Researcher: The target is ESAT-6, a type VII secretion system (Wss) protein from Thermomonosporaceae.

Target sequence: MSTYPPSPGTLRSPSDPPPAGDTQRPNPEYADLYQAYQRAFESAHTLEKALDPPVRTAGDAWVGPAARGWQNDLETQRGELKKAATQILWDIYGALSKVPPFIPK

Starting minibinder: NRKKKLEEAVERLEKELDEVVSVRIAEAPKDEKKPGVNFEPARRLLKVIFKIRRLLYRFQRLIRERR

Structure prediction before any mutation:
């Protein structure tokens, strides 16, 4: 069972006012990682949610060996998608944790 | 009904996959010149997405033959 890291909304945004006001600016390295995290998180979440209905309903809507095989294959790929997305998200989240969101001007 | 719901769910999934692939394709040709920290996990995700797309195309062909 794979758990996603905290959503981007729980992290400091590069667009937020710096805590030290005019003595700081957004760190470009953090901003690039944050954007990558936003995109990856949204894509993973959306794809996972989009996969749930076809996996759940295929066995009831379509019968026979081809339908069962297709459902099994899709369910397998749902699991693989979750694993790959989880790895990506934790890698980006870990990189974000090592980089300050704001740096001195 | 259930078949129609499944077809709609498959269509939504296909659209979301196309969106993600379109973004990845636009960025991929230049990734060699901008080595980031991504690479393996992103490549693995893309492989999974393409496998799912093949499954959706098979589904659509099978459903069309039964129409």

Modeller: All structures and binding effects here are computed predictions, not measurements.

Researcher: If we make R2N+E27G+P41N in the binder, do we lose affinity?

Modeller: No, we gain predicted affinity, and this becomes the running best. In helix 2, P41 lies against target I88, whereas N41 meets target Q87 and hydrogen-bonds to D91. That amide plausibly suits this polar patch, though no edit is isolated. N2 keeps the contacts with target D60 and A61, loop G27 has no lasting partner, and binder R24 gains a salt bridge to target E42.

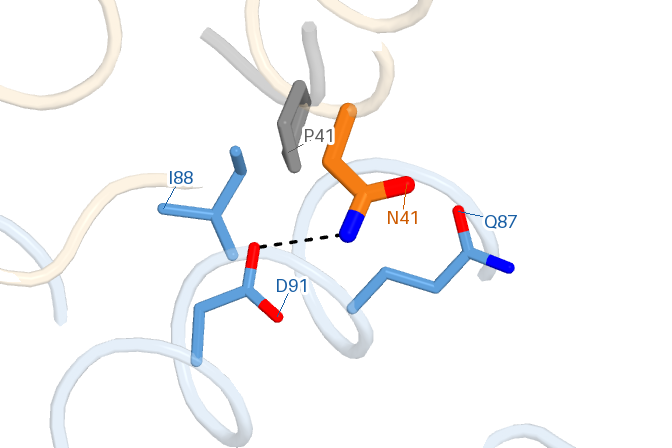
P41N beside target Q87, I88 and D91, with the old side chain gray, the new one orange and target residues blue. Only one of the repeated predictions is pictured each time, with dashes for its possible hydrogen bonds; the discussion ignores those that don't recur across predictions.

Researcher: Is the A9V+L55I+R58Q variant worth pursuing for binding?

Modeller: No, it is predicted to bind far worse. In helix 1, V9 loses alanine's fit against target P53 and P54, perhaps for lack of room. In helix 2, I55 keeps leucine's contacts, but Q58 gives up arginine's packing on target W70 and its salt bridge to D73.

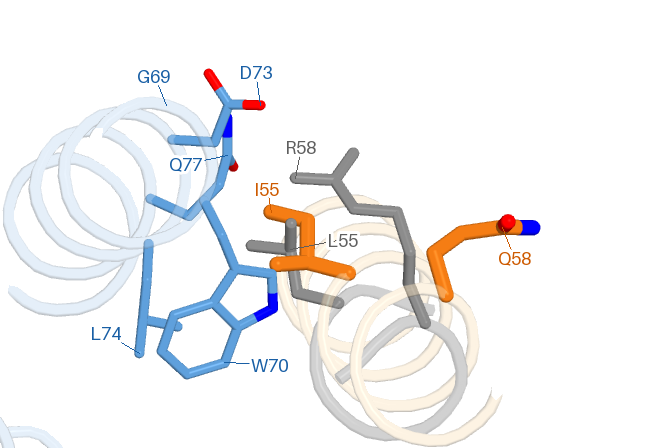
L55I+R58Q near target W70, D73, L74 and Q77.

Researcher: Would R58Q+F59M hurt how this binder sticks to the target?

Modeller: Yes, it's predicted to hurt. Neutral Q58 cannot form the salt bridge to target D73 and only grazes W70. M59 still meets target W62 and W70, though without an aromatic ring.

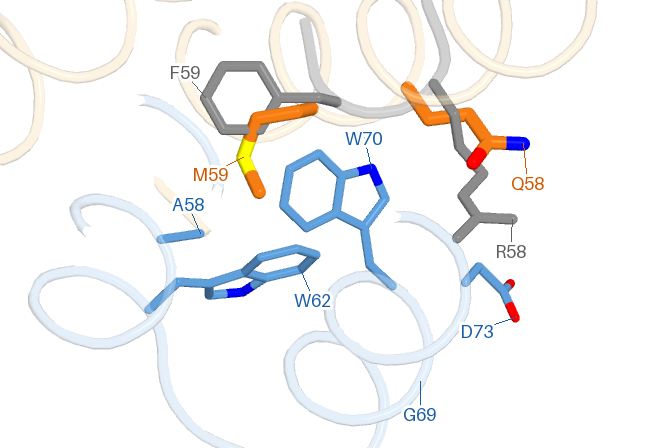
R58Q+F59M near target W62, W70 and D73.

Researcher: Does V48I+L56K gain or lose affinity compared with the running best?

Modeller: It loses a great deal of predicted affinity, and no reliable bound arrangement emerges. In helix 2, V48 rests on target E80 and L81, while L56 brushes target W70. Extra bulk or a charge near that ring could be responsible.

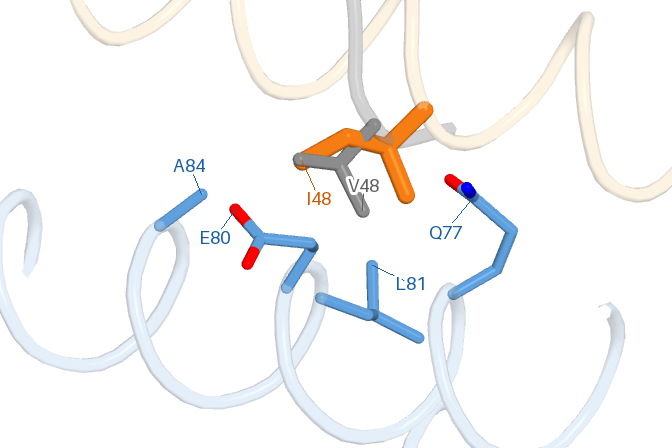
V48I among target Q77, E80, L81 and A84.

Researcher: True or false: compared with the running best, L13I+G27R changes binding very little.

Modeller: False; modelled binding deteriorates. In helix 1, I13 keeps target A50 and L51 and adds P54, while loop R27 finds no partner. The cost may lie with binder R24, which loses target E42 and sits near the like charge of target R39.

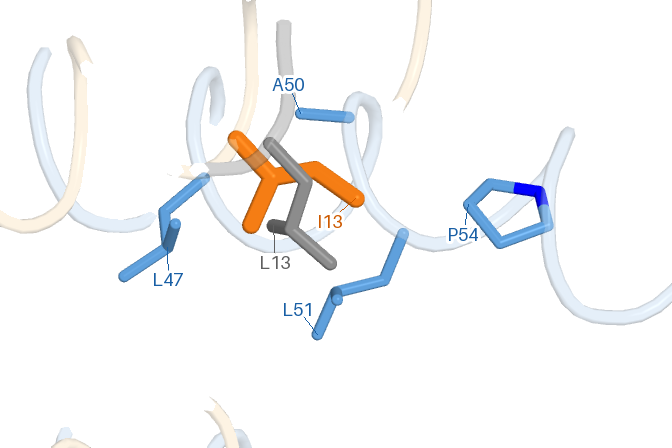
L13I beside target L47, A50, L51 and P54.

Researcher: If we make R24K+N38Q+L45V, do we lose affinity?

Modeller: Yes, predicted affinity falls sharply, and the binder's placement becomes uncertain. In the running best, R24 pairs with target E42, loop N38 makes a backbone hydrogen bond to target D91, and L45 covers target A84 and I88. Shorter valine may underfill that nonpolar patch.

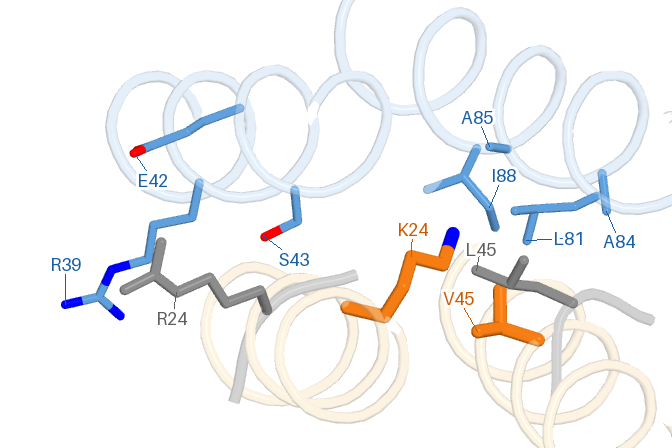
R24K+L45V laid onto the earlier pose, near target R39, E42, A84 and I88.

Researcher: Is L13I+R24K+F59Y worth pursuing for binding?

Modeller: No, it is expected to bind worse. I13 again adds target P54, and Y59 stays on target W62 and W70. K24, however, loses arginine's contacts with target R39, E42 and S43, suggesting that positive charge alone cannot preserve them.

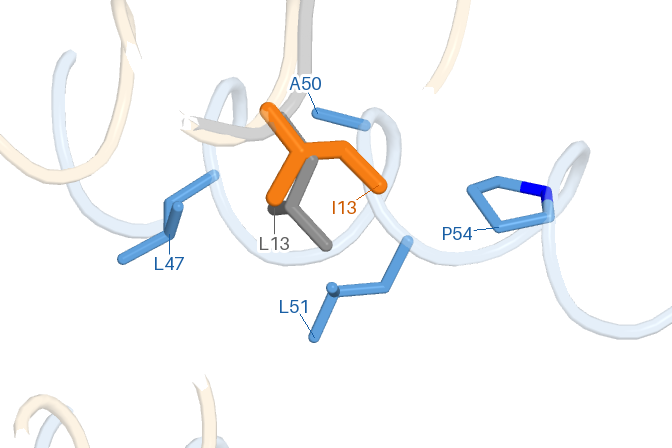
L13I with target L47, A50, L51 and P54.

Researcher: Would L6M+R58E+F59M hurt the binder's hold on the target?

Modeller: Yes, it's predicted to hurt badly. In helix 1, L6 nestles among target P54, T57, A58, A61 and W62, and M6 holds none of them steadily. E58 loses the salt bridge to target D73, which may now repel it. M59 retains both target tryptophans.

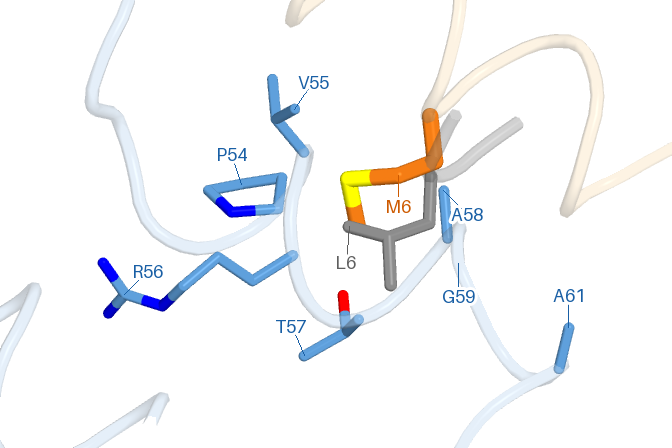
L6M near target P54, T57, A58 and A61.

Researcher: Explain whether R24E+D31I+E40K gains or loses affinity against the running best.

Modeller: It gains predicted affinity and becomes the running best. Reversing the charge at helix 1 position 24 trades a salt bridge with target E42 for one with target R39, turning a potentially repulsive neighbour into a partner. Binder R44 also gains a bridge to target E80. Positions 31 and 40 make no lasting target contact before or after, but could contribute indirectly.

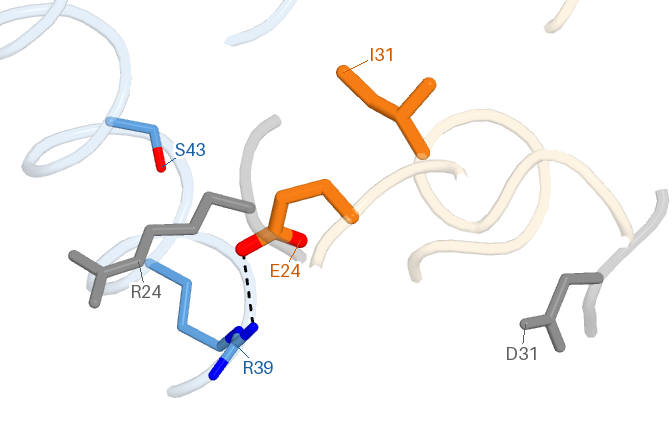
R24E+D31I with target R39 and S43, the old binder laid onto the new pose.

Researcher: True or false: E24K+I52L+L62I makes little difference to binding.

Modeller: False; computed binding deteriorates greatly. K24 loses the bridge to target R39, as expected for two positive side chains. Near the end of helix 2, I62 keeps target W62 but loses A66. L52 retains target L51 and Q77.

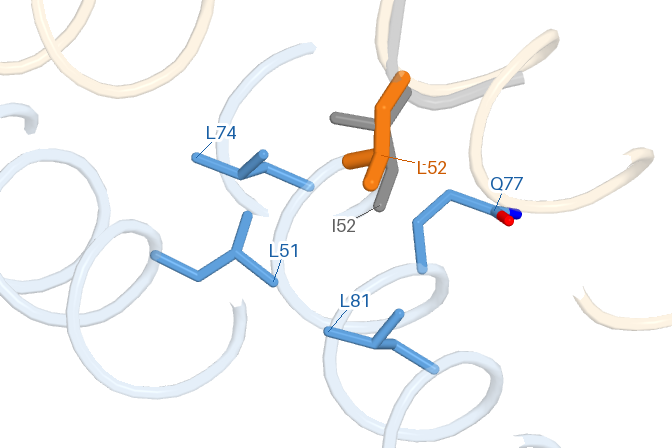
I52L among target L51, L74, Q77 and L81.

Researcher: If we make V23A+R44Y+R58L, do we lose affinity?

Modeller: Yes, predicted affinity drops steeply, leaving no trustworthy model of the complex. V23 only skims target R39, but the two arginines bridge to target E80 and D73. Neither tyrosine nor leucine can supply that charge, a likely cost.

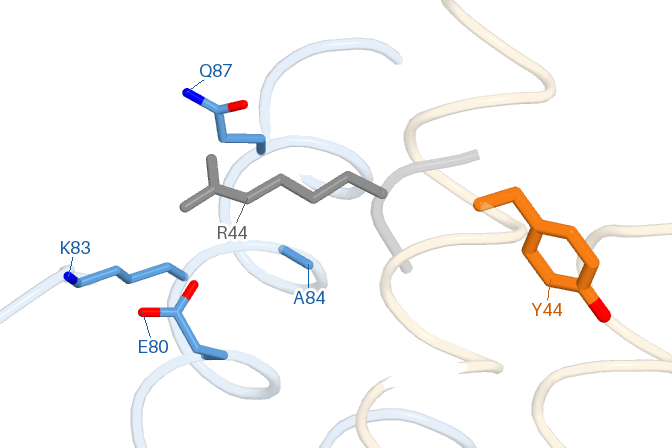
R44Y laid onto the earlier pose, beside target E80, K83, A84 and Q87.

Researcher: Is K51F+I52L+F59Y worth pursuing for binding?

Modeller: No, it is modelled to bind much worse. All three helix 2 positions keep their partners: target Q77 for F51, target L51 and Q77 for L52, and the tryptophans for Y59. Binder V10 loses target W70, but the contacts hardly explain so large a drop.

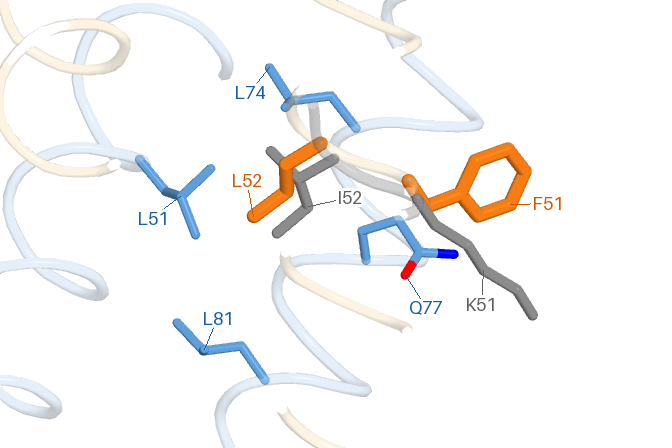
K51F+I52L near target L51, L74, Q77 and L81.

Researcher: Would L13F+E24K+V48I hurt how the binder sticks?

Modeller: Yes, it's predicted to hurt severely, with no dependable placement on the target. K24 removes the acid that pairs with target R39. F13 may crowd leucine's site at target A50, L51 and P54, and I48 adds bulk where valine meets target E80 and L81.

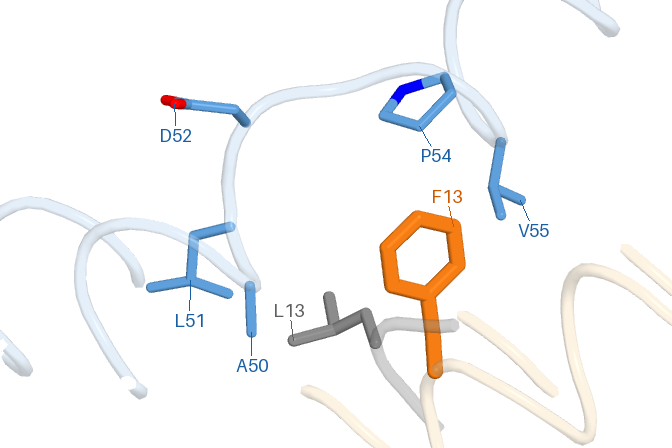
L13F beside target A50, L51 and P54.

Researcher: Does K51R+L55R+R58W gain or lose affinity relative to the running best?

Modeller: It loses heavily in predicted affinity, and its bound geometry is unresolved. L55 lies against target W70, D73, L74 and Q77, so arginine there may bury a charge. W58 cannot keep the salt bridge to target D73. K51R, beside target Q77, is chemically milder.

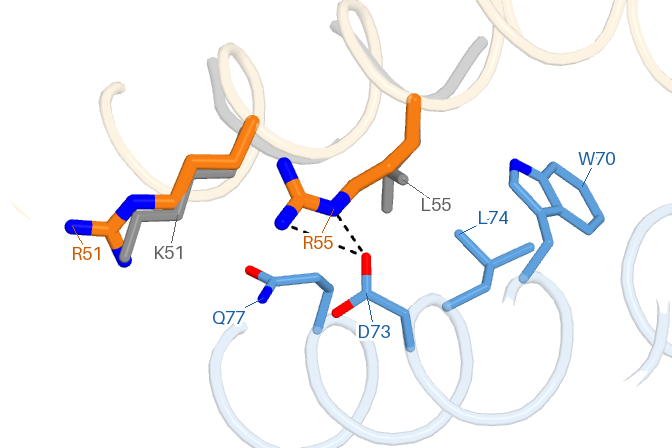
K51R+L55R near target W70, D73, L74 and Q77.

Researcher: True or false: N2K+P35A+K51T changes binding very little.

Modeller: False; predicted binding weakens. Loop P35 sits on target D32, L33 and A36, whereas A35 meets target I92 instead, so proline's rigidity may position the loop. K2 and T51 keep their contacts. Binder K34 gains a bridge to target D32, but binder R44 approaches the like charge of target K83.

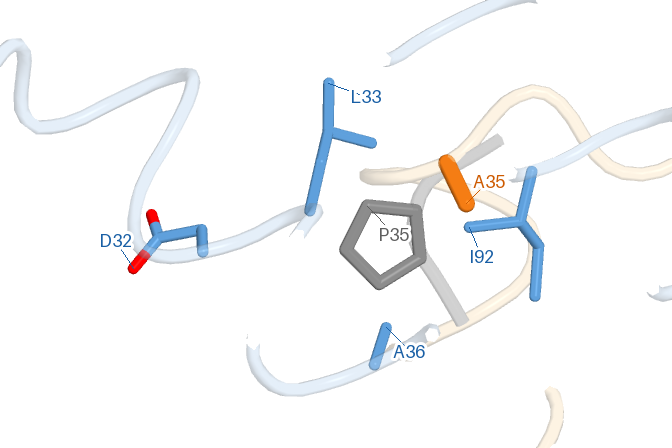
P35A with target D32, L33, A36 and I92.

Researcher: If we make L13Y+I52F+R58V, do we lose affinity?

Modeller: Yes, computed affinity falls a long way, and the binder finds no convincing fit. L13 and I52 both touch target L51, where two aromatic rings may be too bulky. V58 also removes the charge that pairs with target D73.

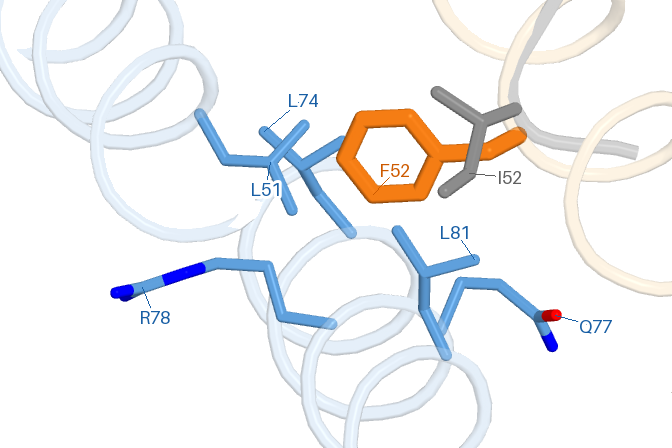
I52F among target L51, L74, Q77 and L81.

Researcher: Is E16Q+V21I worth pursuing for binding?

Modeller: Yes, it is predicted to bind better and becomes the running best. In helix 1, Q16 rests on target T46 and A50 just as glutamate does, and position 21 has no persistent target contact either way. The contacts don't explain the gain, though a neutral amide may suit that uncharged patch.

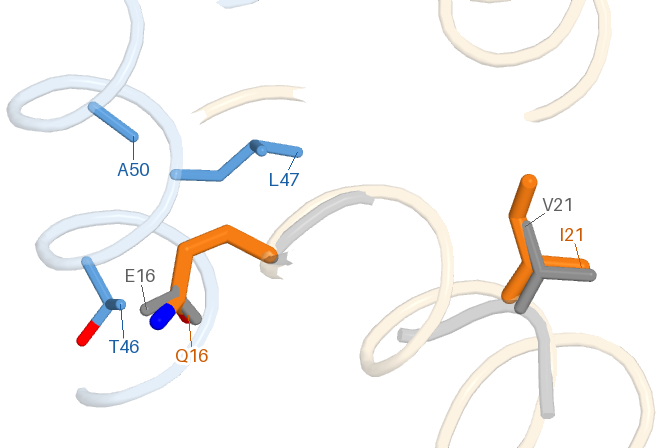
E16Q+V21I with target T46, L47 and A50.

Researcher: Which design is best overall?

Modeller: The one carrying R2N+E16Q+V21I+R24E+E27G+D31I+E40K+P41N. It is predicted to bind far better than the start, with a confidently modelled interface.

Final sequence: NNKKKLEEAVERLEKQLDEVISVEIAGAPKIEKKPGVNFKNARRLLKVIFKIRRLLYRFQRLIRERR

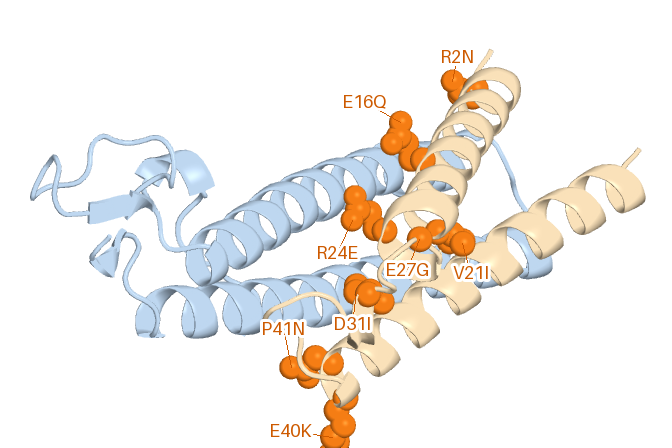
The final complex, with the target pale blue, the binder pale orange and side chains that differ from the start as orange spheres.

Researcher: What does this target want from a binder?

Modeller: The predictions favor two helices with a closely fitted nonpolar face. On helix 1, L6, small A9 and L13 cover the target from A50 to W62, V10 meets target W70, and L17 and V20 meet target L47. On helix 2, aliphatic L45, V48, I52 and L55 follow the target from I88 to W70, while F59 and L62 rest on target W62.

They also favor matched polar partners around that face: an acid at binder 24 for target R39, arginines at 44 and 58 for target E80 and D73, and an amide at 41 for target D91. In the loop, they favor keeping P35.

Because the edits come in groups, individual blame is uncertain. Still, the predictions argue against replacing binder R58, putting lysine at 24, placing aromatic rings at 13 or 52, or adding charge at 55. Even conservative swaps on the nonpolar face deserve caution.